# A Mixed-Charge Interface on a DOPA 4,5-Dioxygenase Family Protein

The target is a DOPA 4,5-dioxygenase family protein from Chitinimonas. Its binding site poses a mixed chemical problem. Greasy and aromatic side chains lie close to acids, histidines and arginines, and flexible loops supply much of the surface. A binder therefore has to cover nonpolar patches while offering a suitable partner to each charge, without placing like charges together. The binder here is a 73-residue minibinder. Structures and outcomes alike are computed, coming from predicted models judged at the binding interface; nothing is measured, and whether any design really binds is unknown.

Target sequence: MSTTLKPAPVQVLTTIFHYHAHVYYDAATREQALLLRERVAQRFAVDMGCLFEQAVGPHPCAQYEIGFEQALFGSLVPWLMLNRLGLPVLVHPNTDAELADHVDHTLWLGGPLALRTDNLAVSLQAQGQSAPRPVVINTAPSQEN

Starting design: SEEARRILGIPDMDELEREALIAARRGQRELLREIFRELKRRYREAKRAGDEARAEKLDPNVAEADYALHSRR

Modelled complex:
């Protein structure tokens, strides 16, 4: 006996505005996280976020975000596969569907972690929602990746 | 605006944080910045008054507004 399901329509890649990578850490791994942050900033033209030392938003522990454009996906993501120093990393697109970006559209390196998605679901019901803000490159890479 | 003044006057810190999250999603960057500053002001006031319990409760509200303001989402 089979159940008939209607598949979701194909979404086009142009729905993706840009990407985030989130590097997660704790007190024991903070030094490695800072080293990784420095190494990425030295090698990639990204929007490097500040450190959040406590759980904020959907993140269950300390982390920083790395914002990047599509053109870097094929270099930064494989670089992180090799060089993340054992830290868990979440890679996700930024689309109009923020909850889905953190639940359905995820790529985990060394995860997954249990994200705190309840507040995303509640706030997404608010009217007047805006598009994701653009990536603003704030690094000046000087080393080969 | 009158709505901004009303929001900044909300006494409940969790409700004020919720307004920060809504402002962030609506792209209301100046309002979000003002809410972040107000939560920080309340935190500093609690610390100056020696009200550590209130400061501890405010600390996560400040962090959430900070994240809403500075995350690129």

In the starting model, the binder's helix 4 lies along a target loop containing Phe52, Gln54, Val56, Gly57, Pro58 and His59. Binder Tyr67 packs on most of this loop, while binder Glu64 forms a salt bridge with target Arg116. The binder's C-terminal tail reaches target Asp47, Glu65, Glu98 and Arg133, and its helices 2 and 3 contribute Arg25 and Arg29. Each mutant below is compared with the baseline, meaning the best design so far, which at first is the starting design.

## I22R

The mutant I22R replaces a nonpolar side chain on binder helix 2 with a long, charged one. It is strongly disfavored by the calculation, and the baseline stays. Ile22 has no steady contact with the target, and the mutant yields no reliable pose from which to read new ones. The contacts therefore do not explain the loss; arginine's charge and bulk may simply suit this position poorly.

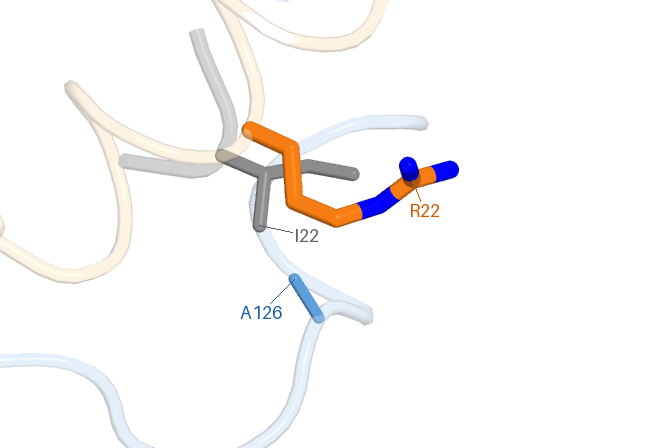
I22R laid onto the earlier design's pose, with the old side chain in gray, the new one in orange and target Ala126 in blue. The close-ups each come from a single predicted structure, whose polar contacts are dashed; some don't hold up in repeat predictions, and the text doesn't count them.

## I22V + R26K

This mutant pairs two conservative mutations on binder helix 2, I22V and R26K. A large predicted loss follows, so neither is kept. In the baseline, Ile22 makes no steady contact, and Arg26 only grazes target Gln127, Gly128 and Ser130. The mutant's placement is too uncertain to interpret. Both replacements preserve the general character of the original side chain, so the contacts offer no explanation, and the two effects cannot be separated.

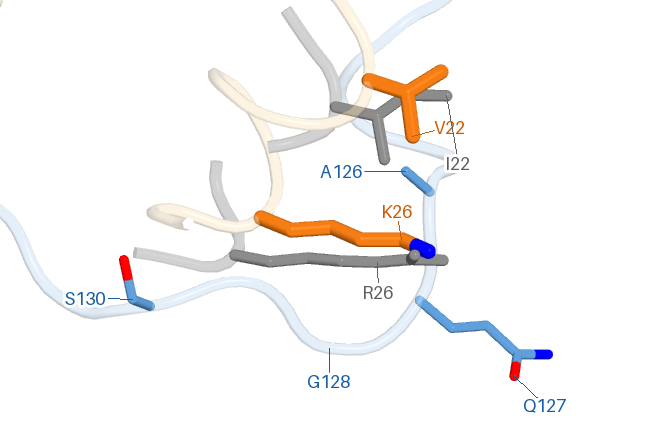
R26K and I22V laid onto the earlier design's pose, with target Ala126, Gln127, Gly128 and Ser130 drawn.

## P60K

P60K exchanges a rigid proline on binder helix 4 for a flexible, charged lysine. The mutation is computed to be favorable and becomes part of the baseline. Residue 60 itself touches target Gln54 only lightly, before and after. The visible gains are nearby and farther away: binder Asp59 now hydrogen-bonds to Gln54, and binder Arg73 to target Gln129. Some contacts disappear, including Arg25's backbone hydrogen bond to target Ser130 and Arg73's packing on target Glu98. Relief from proline's rigidity may contribute, since lysine adds little direct contact.

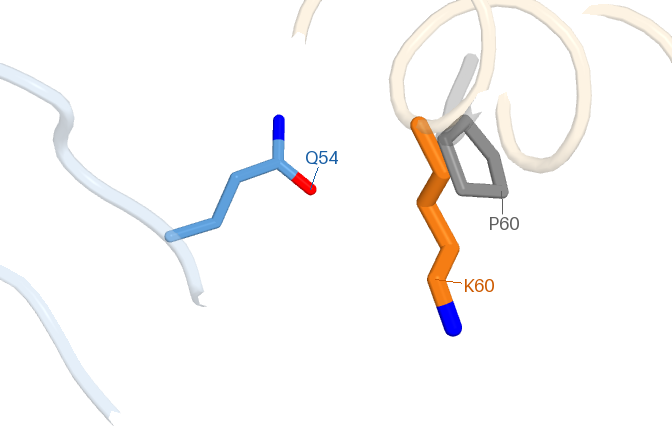
P60K in close-up, with target Gln54 drawn.

## A24R + Y67R

Here A24R on binder helix 2 is combined with Y67R on helix 4. The pair is computed to be highly unfavorable and is discarded. Ala24 has only a slight contact with target Ser130. Tyr67 does far more, packing on target Phe52, Val56, Gly57, Pro58 and His59 and hydrogen-bonding to His59. No dependable pose emerges for the mutant. Loss of the aromatic ring from this partly nonpolar surface is a plausible cause, although A24R may share the blame.

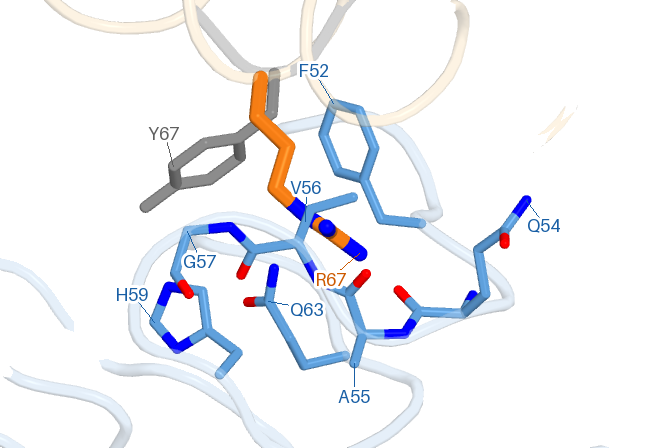
Y67R laid onto the earlier design's pose, with target Phe52, Gln54, Ala55, Val56, Gly57, His59 and Gln63 drawn.

## E64Y

E64Y replaces an acid on binder helix 4 with a large aromatic residue. The result is a large predicted loss, and Glu64 remains in the baseline. Glu64 packs on target Val56, hydrogen-bonds through its side chain to the backbone of Gly57, and forms a salt bridge with Arg116. The model does not place the tyrosine mutant with confidence. Tyrosine lacks the negative charge that pairs with Arg116, which may account for the loss.

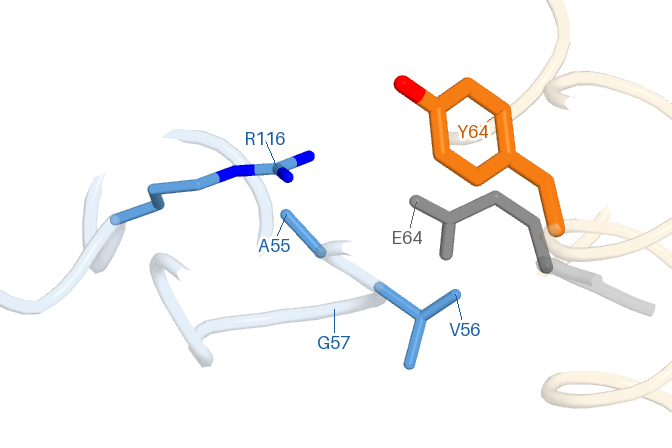
E64Y in close-up, with target Ala55, Val56, Gly57 and Arg116 drawn.

## D59R + Y67M

Two helix 4 mutations, D59R and Y67M, are made together. The calculation strongly disfavors them, and the baseline is unchanged. Asp59 hydrogen-bonds to target Gln54, while Tyr67 covers the Phe52-to-His59 loop and hydrogen-bonds to His59. The mutant has no trustworthy placement. Methionine is nonpolar but has neither an aromatic ring nor a hydroxyl group, which may matter at position 67; the contribution of D59R remains unresolved.

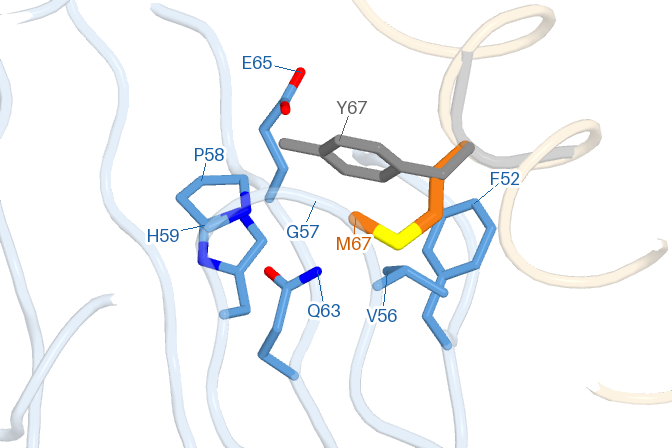
Y67M laid onto the earlier design's pose, with target Phe52, Val56, Gly57, Pro58, His59, Gln63 and Glu65 drawn.

## R29E

R29E reverses the charge of a binder helix 3 residue. It is computed to be unfavorable, by a plain margin, and is not carried forward. Arg29 packs on target Arg133 despite their like charges. Glutamate might seem a better electrostatic match, yet it makes no steady contact. Elsewhere, Ser71 loses its backbone hydrogen bond to Arg133, and Arg72 loses its salt bridge with target Asp47 and its backbone hydrogen bond to Glu65. Glutamate's shorter side chain may be unable to replace arginine's packing.

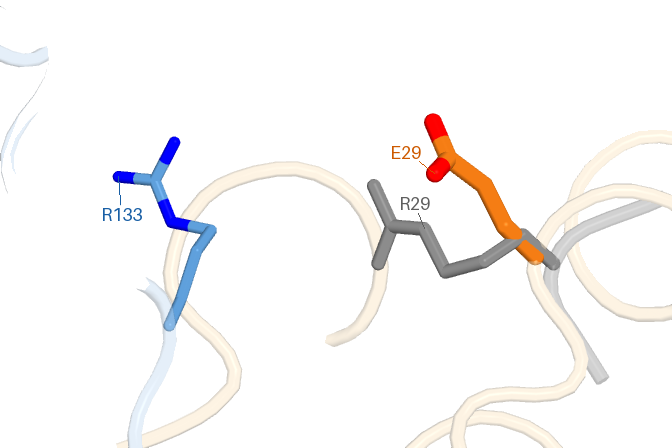
R29E in close-up, with target Arg133 drawn.

## R72N

R72N puts a smaller, neutral amide in the binder's C-terminal tail. This is a plain predicted gain, and Asn72 joins the baseline. Arg72 forms a salt bridge with target Asp47 but also sits close to the like-charged Arg133. Asn72 keeps the packing on Arg133, hydrogen-bonds to target His20 and Asp47, and makes a side-chain hydrogen bond to the backbone of Pro134. The salt bridge is gone, as is residue 72's backbone hydrogen bond to Glu65. Removing a positive charge near Arg133 while retaining polarity may explain the improvement.

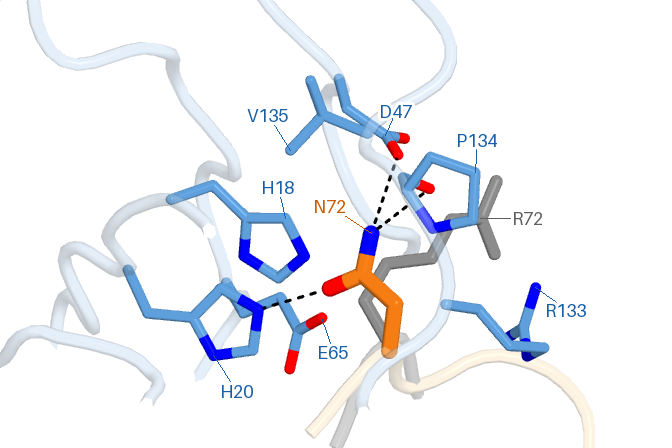
R72N in close-up, with target His18, His20, Asp47, Glu65, Arg133, Pro134 and Val135 drawn.

## R25M

R25M trades a charged side chain on binder helix 2 for a nonpolar one. The calculation disfavors it by a wide margin, so Arg25 stays. Both residues pack on target Gln129, but the mutant loses the backbone-to-backbone hydrogen bond with Ser130. It also loses Arg29's packing on Arg133 and two Asn72 hydrogen bonds, to His20 and to the backbone of Pro134. Methionine's lack of charge and hydrogen-bonding ability may make it a poor substitute, though the retained packing shows that the direct side-chain contact does not explain the loss.

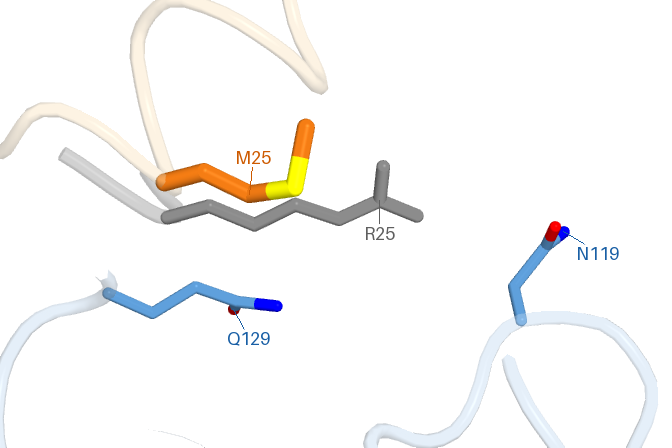
R25M in close-up, with target Asn119 and Gln129 drawn.

## A63L + H70Y

A63L and H70Y both add bulk to binder helix 4. Together they give a plain predicted loss, and the baseline keeps Ala63 and His70. Leu63 packs on target Phe52, Gln54 and Val56, whereas Ala63 reaches only Gln54. Tyr70 packs on Gly49, Phe52 and Glu65 and hydrogen-bonds to Glu65. In exchange, His70's backbone hydrogen bond to Arg133, Arg25's to Ser130, Arg29's packing on Arg133 and Asp59's hydrogen bond to Gln54 all vanish. The added bulk may disturb the surrounding fit, but the pair does not reveal which mutation is responsible.

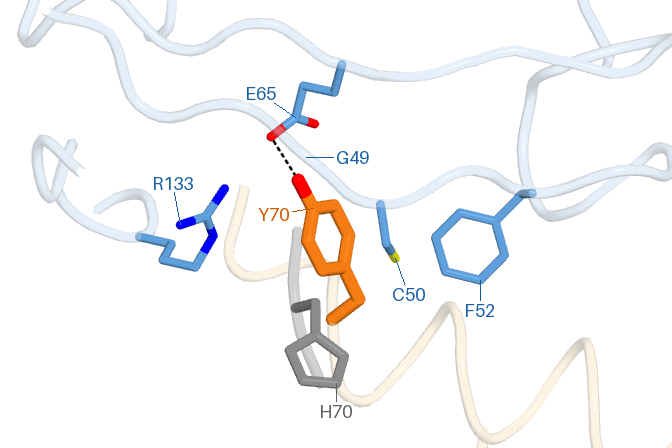
H70Y in close-up, with target Gly49, Cys50, Phe52, Glu65 and Arg133 drawn.

## R26F + S71T

R26F on binder helix 2 accompanies S71T in the C-terminal tail. The combination is favored by the calculation, by a plain margin, and both mutations enter the baseline. Arg26 barely meets target Ser130, while Phe26 packs on Gly128 and Gln129. Thr71 preserves Ser71's hydrogen bond to Glu65 and backbone hydrogen bond to Arg133, as expected when one hydroxyl-bearing residue replaces another. Phe26's packing is the clearer change, but the pair alone cannot assign credit.

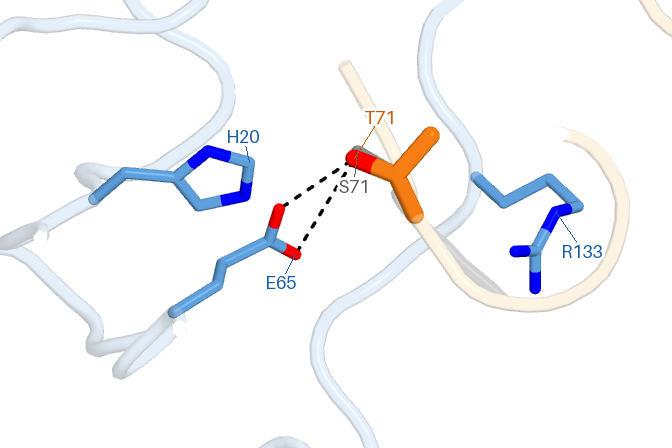
S71T in close-up, with target His20, Glu65 and Arg133 drawn.

## Y67V + R73P

Y67V on binder helix 4 is joined by R73P at the chain's end. A large predicted loss results, leaving the baseline intact. Tyr67 still provides its broad packing and its hydrogen bond to His59. Arg73 forms a salt bridge with target Glu98, side-chain hydrogen bonds to Gln129 and the backbone of Ser130, and packing on Pro132. The mutant has no settled pose. Valine is smaller and nonaromatic, and proline is uncharged, so either replacement could be costly.

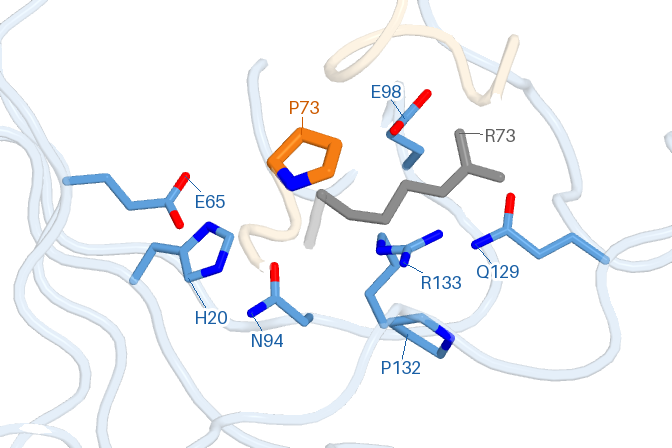
R73P in close-up, with target His20, Glu65, Asn94, Glu98, Gln129, Pro132 and Arg133 drawn.

## F26K

F26K replaces the aromatic residue on binder helix 2 with lysine. It is computed to be neutral, and the baseline retains Phe26. The packing on target Gly128 and Gln129 disappears, leaving only a slight contact with Ser130. Because the prediction hardly moves, that packing probably contributes little by itself, perhaps because glycine and glutamine offer an aromatic ring no strongly nonpolar partner.

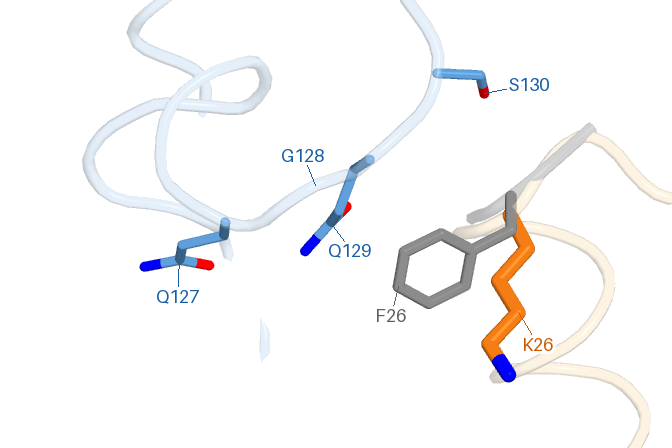
F26K in close-up, with target Gln127, Gly128, Gln129 and Ser130 drawn.

## E64A + R73N

E64A and R73N remove a charge from each of two binder positions. The double mutant is strongly disfavored by the calculation and is set aside. Glu64 pairs with target Arg116, and Arg73 with target Glu98; both also make side-chain hydrogen bonds to target backbone. The mutant's pose is unreliable. Neither alanine nor asparagine can restore the lost salt bridge, a likely contributor, but the individual costs remain unknown.

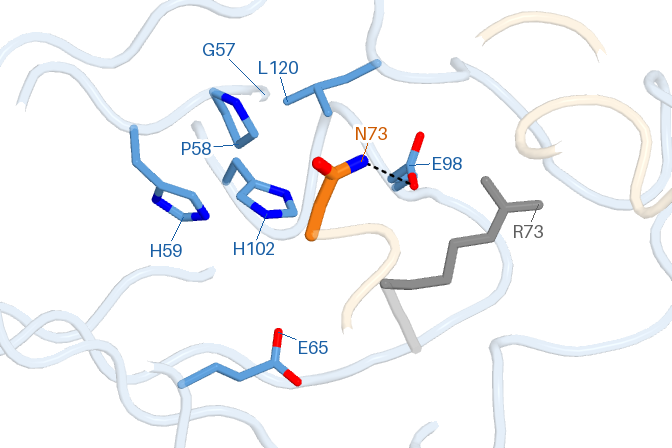
R73N in close-up, with target Gly57, Pro58, His59, Glu65, Glu98, His102 and Leu120 drawn.

## E64K

E64K reverses the charge at this binder helix 4 position. It is computed to be highly unfavorable, and the baseline keeps glutamate. The original side chain's salt bridge with target Arg116 cannot form with lysine, which would instead bring a like charge. That mismatch may explain why no convincing pose is found.

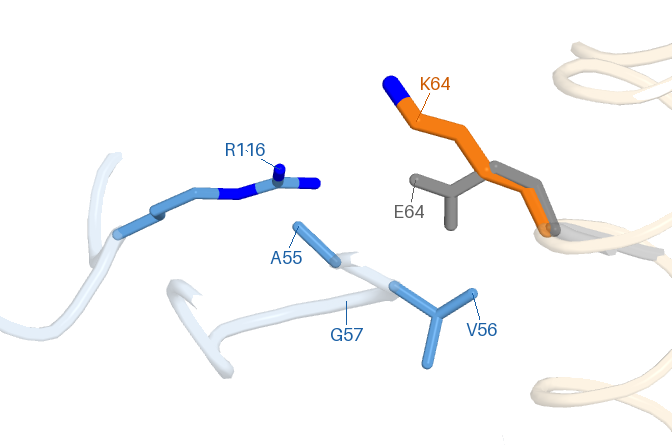
E64K laid onto the earlier design's pose, with target Ala55, Val56, Gly57 and Arg116 drawn.

## K60S + D66L

K60S and D66L alter two binder helix 4 residues. Their combined effect is predicted to be negligible, and neither mutation is adopted. Ser60, like Lys60, only skims target Gln54, and Leu66 packs on Phe52 just as Asp66 does. This similarity of contacts may underlie the neutral result, although opposing effects could also cancel.

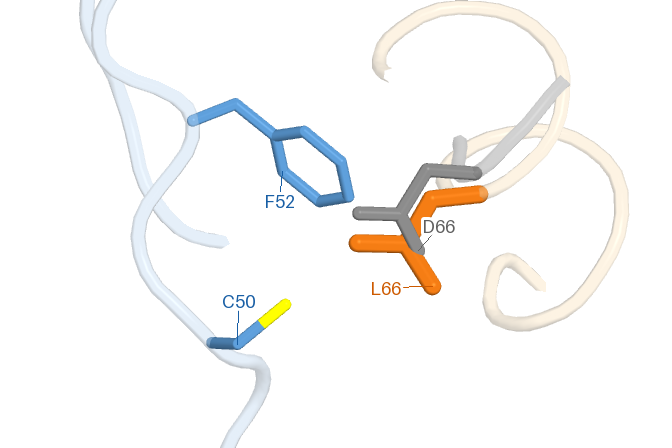
D66L in close-up, with target Cys50 and Phe52 drawn.

## E64N

E64N substitutes a neutral amide for the helix 4 acid. The outcome is another large predicted loss, and Glu64 remains. Asparagine is polar but lacks the charge needed for the salt bridge with target Arg116. The model reaches no confident arrangement, so the fate of the hydrogen bond to Gly57's backbone is unclear. Missing charge is again a reasonable inference.

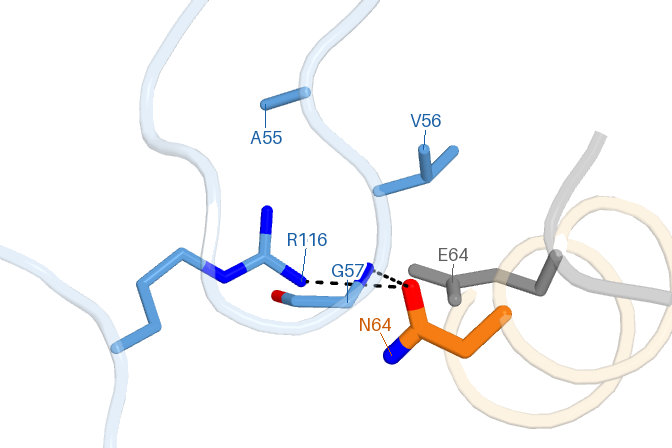
E64N in close-up, with target Ala55, Val56, Gly57 and Arg116 drawn.

## R29K

R29K preserves the positive charge on binder helix 3 but changes the side chain's shape. The calculation finds it strongly unfavorable, and Arg29 stays in the baseline. Lys29 makes no steady contact with target Arg133. Backbone hydrogen bonds from Arg25 to Ser130 and from His70 to Arg133 are also lost, as is Arg73's side-chain hydrogen bond to Ser130's backbone. Charge alone evidently does not preserve the modelled interface; arginine's broader, flat end group may suit the packing better.

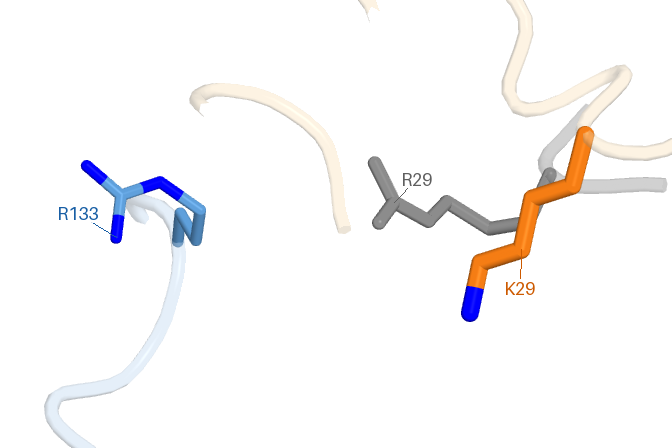
R29K in close-up, with target Arg133 drawn.

## The final design

The overall best design carries P60K, R72N, R26F and S71T. Together they are computed to be a large improvement over the starting design.

Final design: SEEARRILGIPDMDELEREALIAARFGQRELLREIFRELKRRYREAKRAGDEARAEKLDKNVAEADYALHTNR

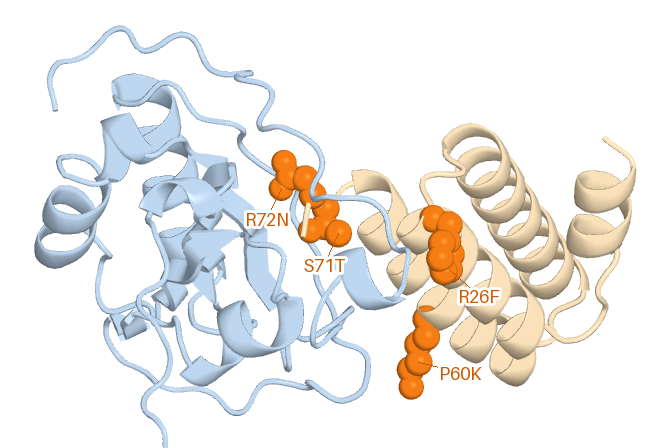
The whole final complex, with the target in pale blue, the binder in pale orange and the side chains that differ from the start as orange spheres.

## What this target wants from a binder

The predictions most clearly favor an acid at binder position 64, facing target Arg116. Tyrosine, lysine and asparagine each bring a large predicted loss on their own, so neither bulk, reversed charge nor neutral polarity replaces glutamate.

Arginine is favored at positions 25 and 29. Methionine fails at 25 despite keeping its packing, and both glutamate and lysine lose the contact between residue 29 and target Arg133. In the tail, asparagine at 72 is preferred to arginine, consistent with a need for hydrogen bonding without another positive charge near Arg133.

Tyrosine at 67 appears well matched to the loop from Phe52 to His59. Arginine, methionine and valine all accompany large losses, but always alongside another mutation, so its importance is probable rather than isolated. The same caution applies to Arg73, which pairs with target Glu98: proline and asparagine there were tried only in combinations.

Other positions look more tolerant. Lysine is favored over proline at 60, and serine there, combined with leucine at 66, makes no clear difference. At 26, phenylalanine and lysine perform alike in the later baseline; threonine at 71 keeps serine's contacts, but its separate benefit is unknown.

The predictions advise against arginine at position 22, even though that residue does not steadily touch the target. They also caution against adding bulk at 63 and 70 together: new contacts there do not compensate for those lost elsewhere.